Side-chain replacements in a minibinder against a YlbF family regulator

The target is a YlbF family regulator from Bacillota.

Target sequence: MTDVDKSIVELAKSLGEDLADTEEFKQKQESEEVLRQNEEARKLVKEFKNLKNSFERMERLGAALTDKNRQQLKDAEEKAMQHPMVKEWYEKSQNFYDLVIKVNEKMQEMMINSTKK

Starting binder: RRLEDRVQELARLLRRHVRSPDSIRRLVRVALELFRRFLSPDEFDRFADDLLRLLREIARAKPRGVSPSSYARLAWKAVWHIVLALIFRRQNQ

In silico complex, binder last:
Amino acid sequence: MTDVDKSIVELAKSLGEDLADTEEFKQKQESEEVLRQNEEARKLVKEFKNLKNSFERMERLGAALTDKNRQQLKDAEEKAMQHPMVKEWYEKSQNFYDLVIKVNEKMQEMMINSTKK
Amino acid sequence: RRLEDRVQELARLLRRHVRSPDSIRRLVRVALELFRRFLSPDEFDRFADDLLRLLREIARAKPRGVSPSSYARLAWKAVWHIVLALIFRRQNQ
């Protein structure tokens, strides 16, 4: 009973370690360190994140975002993305998240076809 | 390659051993261990709470028309919606 659970957990941990060893994740981490050392880049990301979180909270409470709200968010995103370190961080983060999405797609595929590979 | 092989093996184990609402806890453990190192302690605690709440709702609702052989996939899909929501809502730092 617990032997199956231990095997599943150990395999899940190993998969997490494999994801952390990917070039995609290493590049994401490197870009985050570079961004963290630059005060202007950090400020831009923080401003965008705070605005995005505020609007997500409004939507969760039932408020519809206005066109002005959407333009504010778009403007903050564009301003942040013009900074080279923010753009690098965003692109490397997306590369890693695309890998994670592919892992999930493969996981679901294999659960449909139990004998495949 | 190694990553693909581990995905295949984990999927096979989940499909074999997660076949009913009673065994969904195995999926929760997998999701927690897989994402532990990518989340801060606060994010991880919230992730765990969201997972447990979702899986309890699924167990209480007792989804109909789901064969035992498909249950892992459907339960994993529900887990994955929480993962994607967490990642995309909180990737901005």

All structures here are computed models, so every effect on binding is a prediction rather than a measurement.

Are L to V at position 34 and N to A at position 92 of the binder likely to strengthen binding?

Result: No, they probably weaken it. In helix 2, V34 keeps leucine's contact with the target's L15 and adds A12, while neither side chain at 92 holds a steady contact. Elsewhere, the binder's E4 loses its salt bridge to the target's K106. Neither replacement can be blamed alone, and the starting design remains the best design so far.

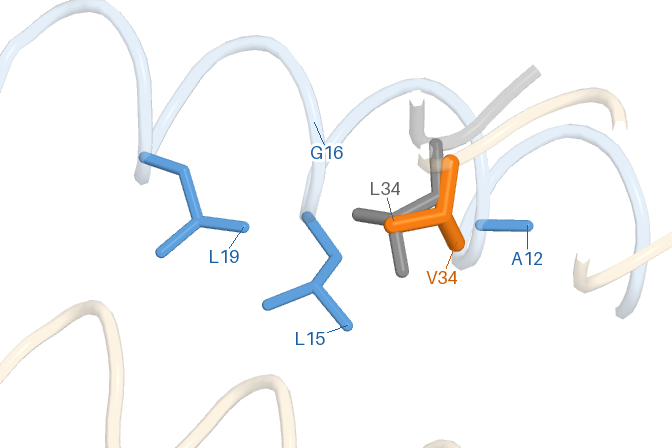
L to V at position 34 near the target's A12 and L15, with the old side chain gray, the new one orange and target residues blue. Throughout, dashed lines are the polar contacts of just the one model drawn; the discussion ignores those that don't recur across predictions.

What consequence do Q to Y at position 8 and N to F at position 92 have for binding?

Result: Predicted binding becomes weaker. Y8, in helix 1, rests against the target's M110 as glutamine did. F92, in helix 4, reaches the target's F48, E77 and Y90, but the bridge to K106 again disappears. Added aromatic contact does not guarantee a gain, and both replacements are dropped.

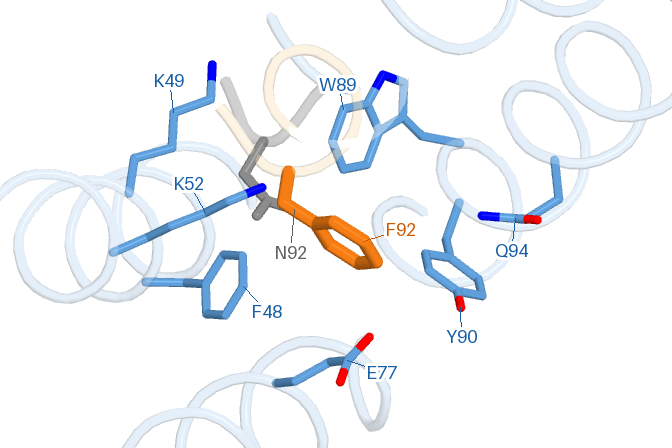
N to F at position 92, with the target's F48, E77 and Y90.

Would swapping the best design so far for the variant with W to D at position 80 improve our hit?

Result: No, the model predicts a setback. The tryptophan in helix 4 lies against the target's V100 and N104. Aspartate holds no steady contact, and the binder shifts. A short, charged side chain probably cannot replace the ring's broad nonpolar surface, so W80 stays.

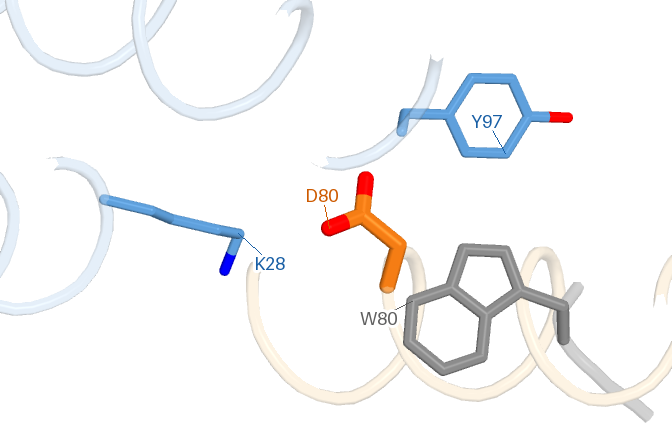
W to D at position 80 near the target's K28 and Y97, with the old binder laid onto the new pose.

What is the predicted binding consequence of Q to R at position 93?

Result: None. Neither side chain at the binder's tip steadily touches the target, and Q93 stays. The bridge to the target's K106 vanishes here too, so its loss alone seems unlikely to explain the earlier declines.

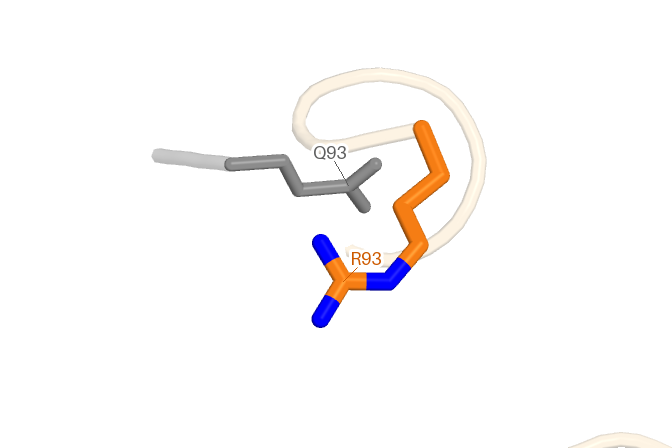
Q to R at position 93, with the old binder laid onto the new pose and no target residue close enough to draw.

Is L to S at position 34 likely to strengthen binding?

Result: Yes, likely. Leucine leaned on the target's L15, whereas serine hydrogen-bonds to its K13. The binder repositions, bringing its L27 against the target's D5 and I8 and its R15 into a hydrogen bond with the target's S114. Since the valine variant fared worse, the benefit may come from polarity and the new pose more than from smaller size. This becomes the best design so far.

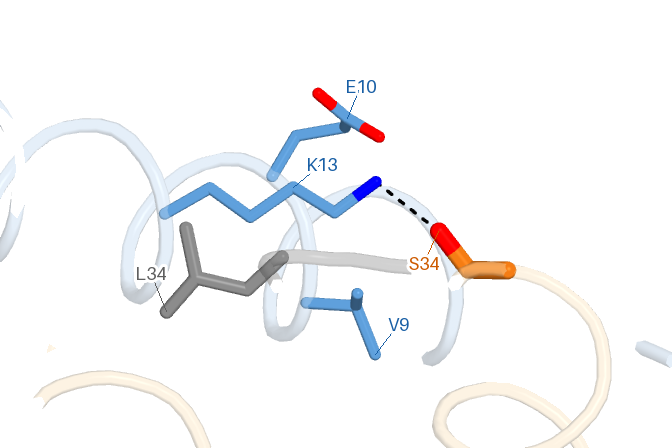
L to S at position 34 near the target's V9, E10 and K13, with the old binder laid onto the new pose.

What happens to binding with L to M at position 10 and S to R at position 23?

Result: It is predicted to weaken. M10 keeps leucine's contacts with the target's I8, A12 and M107 and adds L11. R23 forms a salt bridge to the target's D5, where serine had no steady partner. The binder's V7 loses the target's L15, but the contacts do not clearly explain the decline. Neither replacement is kept.

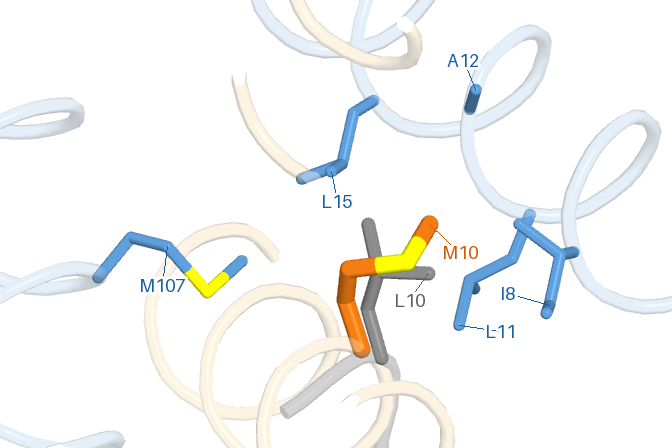
L to M at position 10 among the target's I8, L11, A12, L15 and M107.

Would the variant with E to T at position 33 improve on the best design so far?

Result: No, it is a lateral change in the model. This helix 2 glutamate touches the target's M1, and threonine has no steady partner. That contact with the chain's end seems to contribute little. E33 stays.

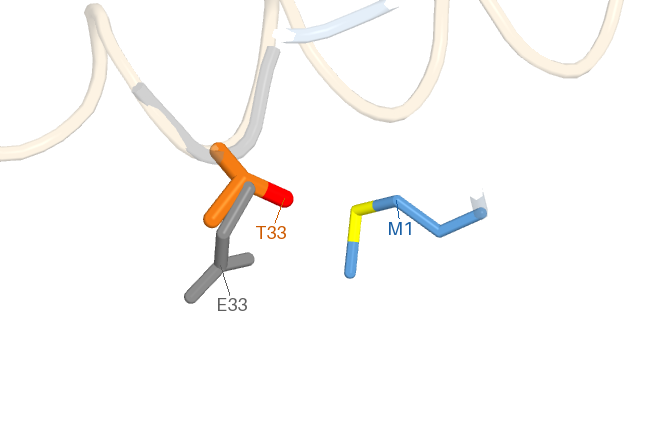
E to T at position 33 near the target's M1.

What verdict describes the predicted binding consequence of Q to L at position 8?

Result: None. Leucine meets the target's M110 just as glutamine does. Making this contact more hydrophobic brings no apparent reward, and Q8 stays.

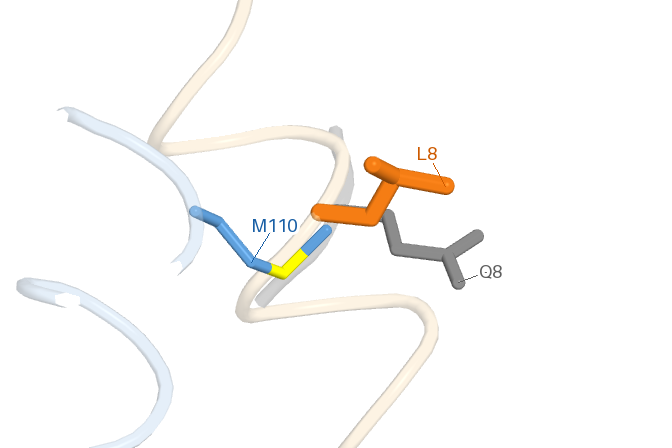
Q to L at position 8 beside the target's M110.

Is R to K at position 73 likely to strengthen binding?

Result: No, it is probably neutral. The arginine in helix 4 only grazes the target's I112, and lysine keeps the charge without a steady contact. There seems little to lose here, and R73 stays.

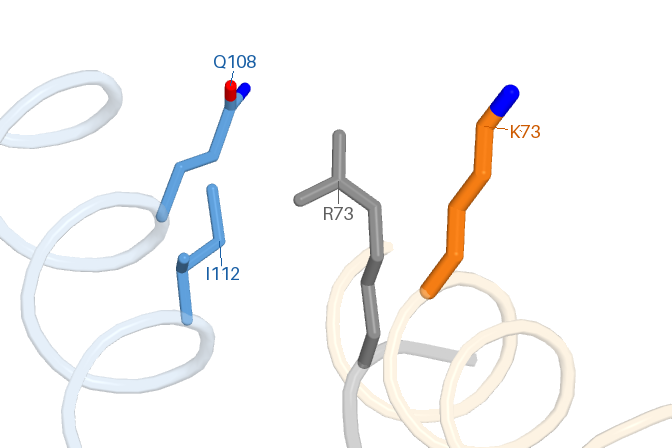
R to K at position 73 near the target's Q108 and I112.

What consequence does I to Y at position 82 have for binding?

Result: Modelled binding becomes weaker. The isoleucine in helix 4 sits against the target's small A12, and tyrosine spreads onto V9 and K13 as well. Meanwhile the binder's V30 loses the target's D5 and K6, and its A11 loses M107. The ring may be too bulky to let neighboring helices settle, so I82 stays.

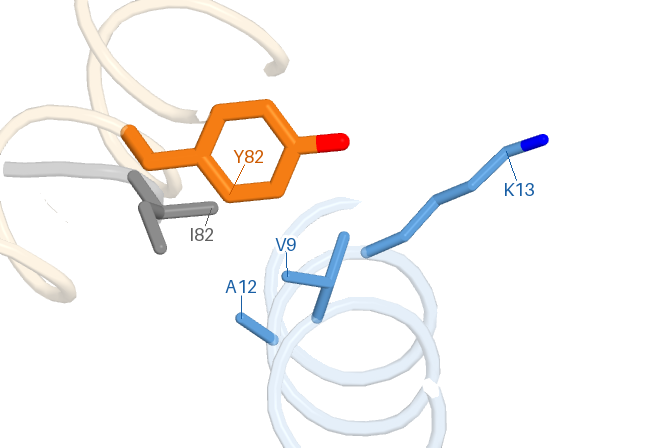
I to Y at position 82, with the target's V9, A12 and K13.

Would adopting L to V at position 3 and W to H at position 76 improve our hit?

Result: Yes, a predicted improvement. V3, in helix 1, keeps the target's D18 and L19 and adds L15 and V103. H76, in helix 4, retains tryptophan's hydrogen bond to the target's N104 and its contact with M107, while adding a bond to the N104 backbone and reaching Q108 and M111. Smaller side chains may let both helices nestle closer, though the credit cannot be divided. Both join S34 in the best design so far.

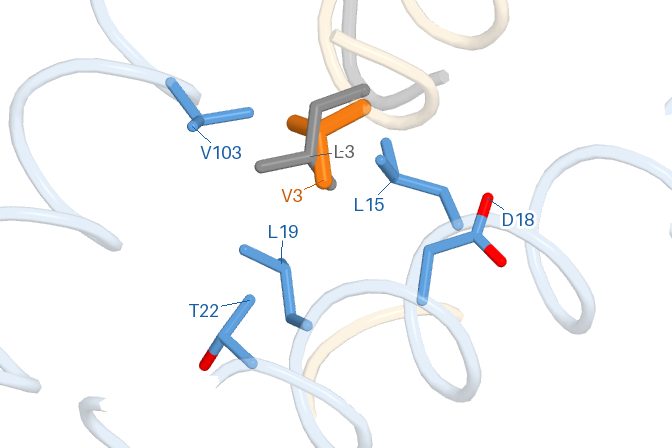
L to V at position 3, with the target's L15, D18, L19 and V103.

What is the expected binding consequence of F to Q at position 35?

Result: Decline. This helix 2 phenylalanine lies against the target's K13, while glutamine finds no steady partner. The binder's S34 also loses its hydrogen bond to that lysine. The ring probably supports lysine's nonpolar stem and may steady the binder's own fold, so F35 stays.

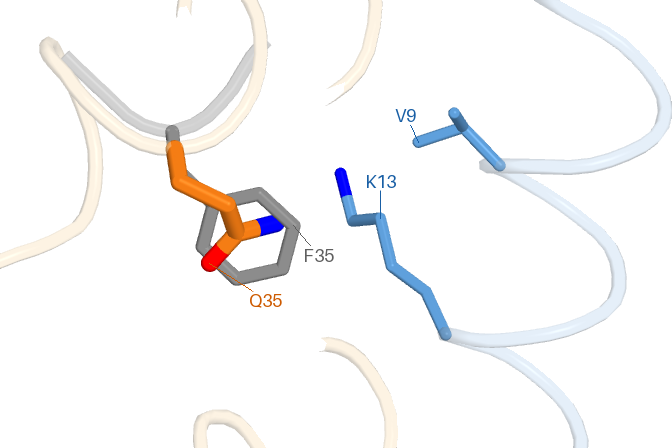
F to Q at position 35 near the target's V9 and K13.

Is R to Q at position 26 likely to strengthen binding?

Result: No, probably neutral. Arginine's salt bridge from helix 2 to the target's D5 gives way to simple contact with M1 and D5. The charge pair appears dispensable, perhaps because water competes for it. R26 is nevertheless retained.

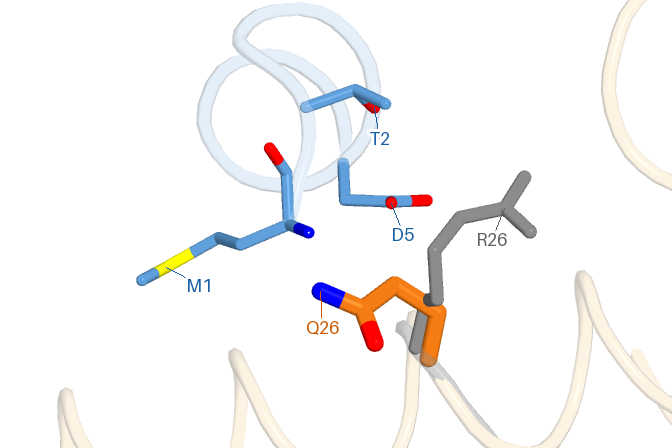
R to Q at position 26, with the target's M1, T2 and D5.

How does binding respond to R to Q at position 6 and L to F at position 14?

Result: Predicted binding becomes weaker. In helix 1, Q6 trades arginine's salt bridge to the target's D18 for hydrogen bonds to S14 and D18. F14 keeps the target's M111 but loses leucine's contact with I8. Either the lost charge pair or the poorer fit could be responsible, and both replacements are dropped.

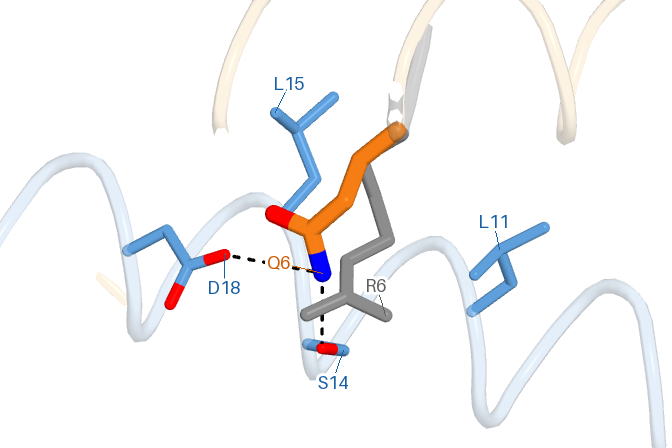
R to Q at position 6, with the target's L11, S14, L15 and D18.

Would the variant with E to M at position 9 and L to M at position 86 improve our hit?

Result: No, the predicted change is lateral. M9, in helix 1, still touches the target's L11, and M86, in helix 4, still covers its K13, G16 and E17. The methionines appear simply to do the same jobs, and neither is kept.

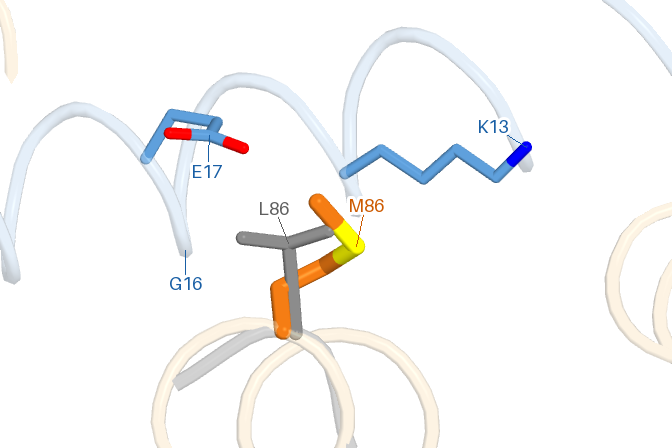
L to M at position 86 against the target's K13, G16 and E17.

Which word sums up the predicted binding consequence of L to I at position 13 and I to T at position 87?

Result: Decline, and a large one. I13, in helix 1, keeps the target's I8 but loses L11. T87, in helix 4, hydrogen-bonds to the backbone of the target's G16 and adds A20 and F25, but gives up L19. The binder's S34 and F35 both lose the target's K13. Disturbed nonpolar packing may outweigh the new bond, though neither replacement is tested alone. Both are discarded.

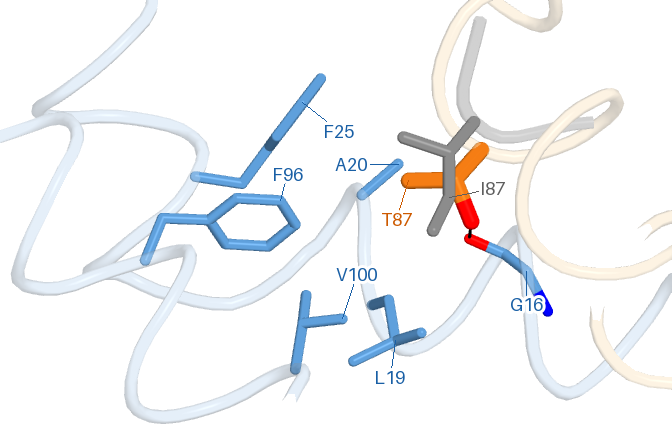
I to T at position 87 among the target's G16, L19, A20, F25 and F96.

Are A to V at position 11 and V to T at position 83 likely to strengthen binding?

Result: Yes, likely. V11, in helix 1, offers more nonpolar surface to the target's M110 and M111, which alanine already touched. T83, in helix 4, keeps valine's contact with the target's L15 and hydrogen-bonds to the backbone of A12, so it adds a bond with little change of shape. Elsewhere, the binder's R2 gains a salt bridge to the target's D21. Either replacement may drive the gain, and both enter the best design so far.

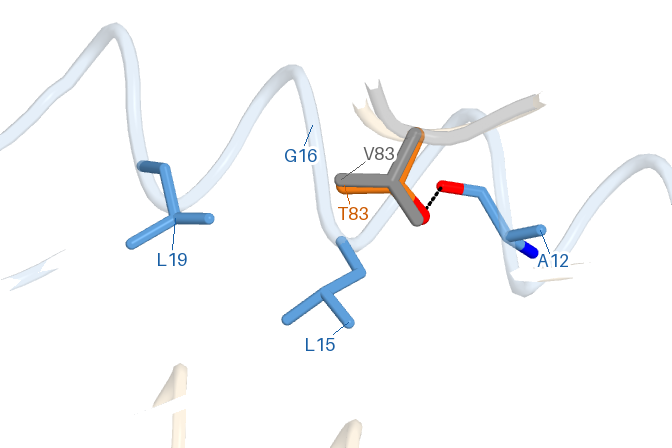
V to T at position 83, with the target's A12, L15, G16 and L19.

What consequence does A to P at position 31 have for binding?

Result: Predicted binding becomes much weaker. Alanine only brushes the target's V9, yet with proline the model cannot place the binder reliably. Proline lacks the backbone hydrogen that a helix needs, so it probably disrupts helix 2. A31 stays.

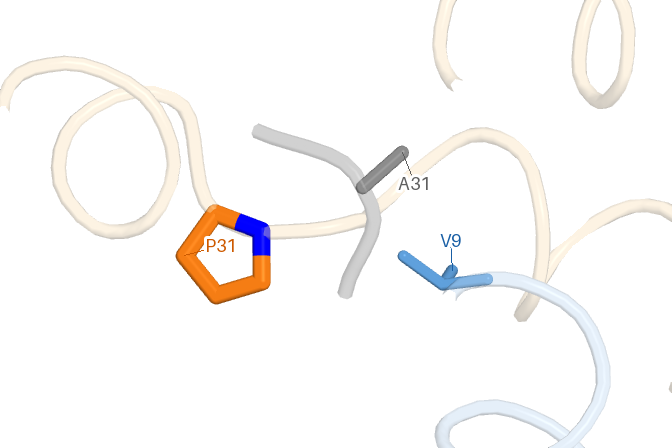
A to P at position 31 near the target's V9, with the variant laid onto the earlier design's pose.

Would swapping in L to M at position 10 and L to K at position 86 improve our hit?

Result: No, a large predicted setback. M10 keeps leucine's contacts with the target's L11, A12, L15 and M107. K86 still covers the target's K13, G16 and E17 and adds a salt bridge to E17, while the binder's R2 loses its bridge to D21. Lysine's charge may sit badly beside K13, but M10 also appeared in an earlier weaker variant, so the cause is unresolved. Neither is kept.

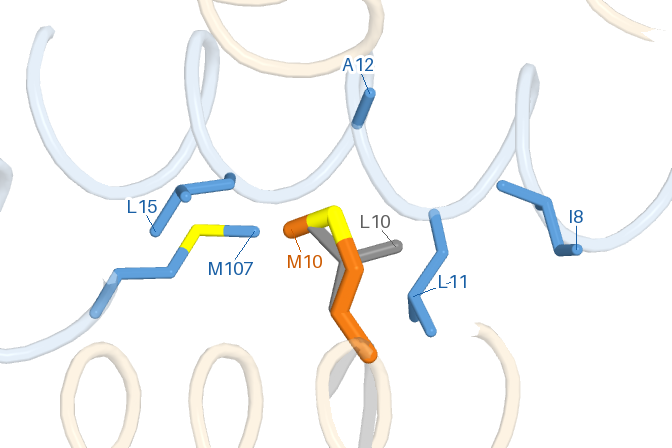
L to M at position 10 beside the target's I8, L11, A12, L15 and M107.

The best design overall carries V3, V11, S34, H76 and T83. It is predicted to bind far better than the start, with a confidently modelled interface.

Final binder: RRVEDRVQELVRLLRRHVRSPDSIRRLVRVALESFRRFLSPDEFDRFADDLLRLLREIARAKPRGVSPSSYARLAHKAVWHITLALIFRRQNQ

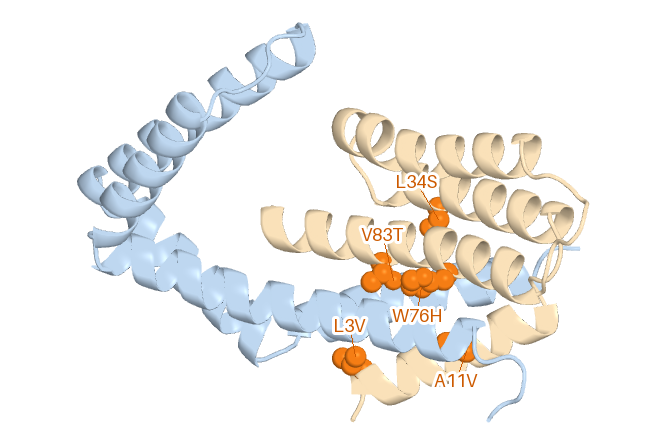
The final complex, with the target pale blue, the binder pale orange and side chains that differ from the start as orange spheres.

What does this target want from a binder? The predictions favor an interface carried mainly by helices 1 and 4. On helix 1, aliphatic side chains at 3, 7, 10, 11, 13 and 14 cover the target's I8, L11, L15, L19, M107, M110 and M111, while arginines at 2 and 6 pair with its D21 and D18.

On helix 4, they favor tryptophan at 80 against the target's V100 and N104, and nonpolar, non-aromatic side chains at 82, 86 and 87 along its stretch from V9 to L19. Histidine at 76 and threonine at 83, each introduced alongside another replacement, supply hydrogen bonds to the target's N104 and A12 backbone. On helix 2, they favor phenylalanine at 35 and serine at 34, although serine's bond to the target's K13 does not persist in the final model.

The predictions argue against proline within helix 2, aspartate at 80 and a bulky ring at 82, and more tentatively against methionine at 10, lysine at 86 and threonine at 87. Above all, they favor preserving the close nonpolar fit, since an extra salt bridge or hydrogen bond does not by itself ensure stronger predicted binding.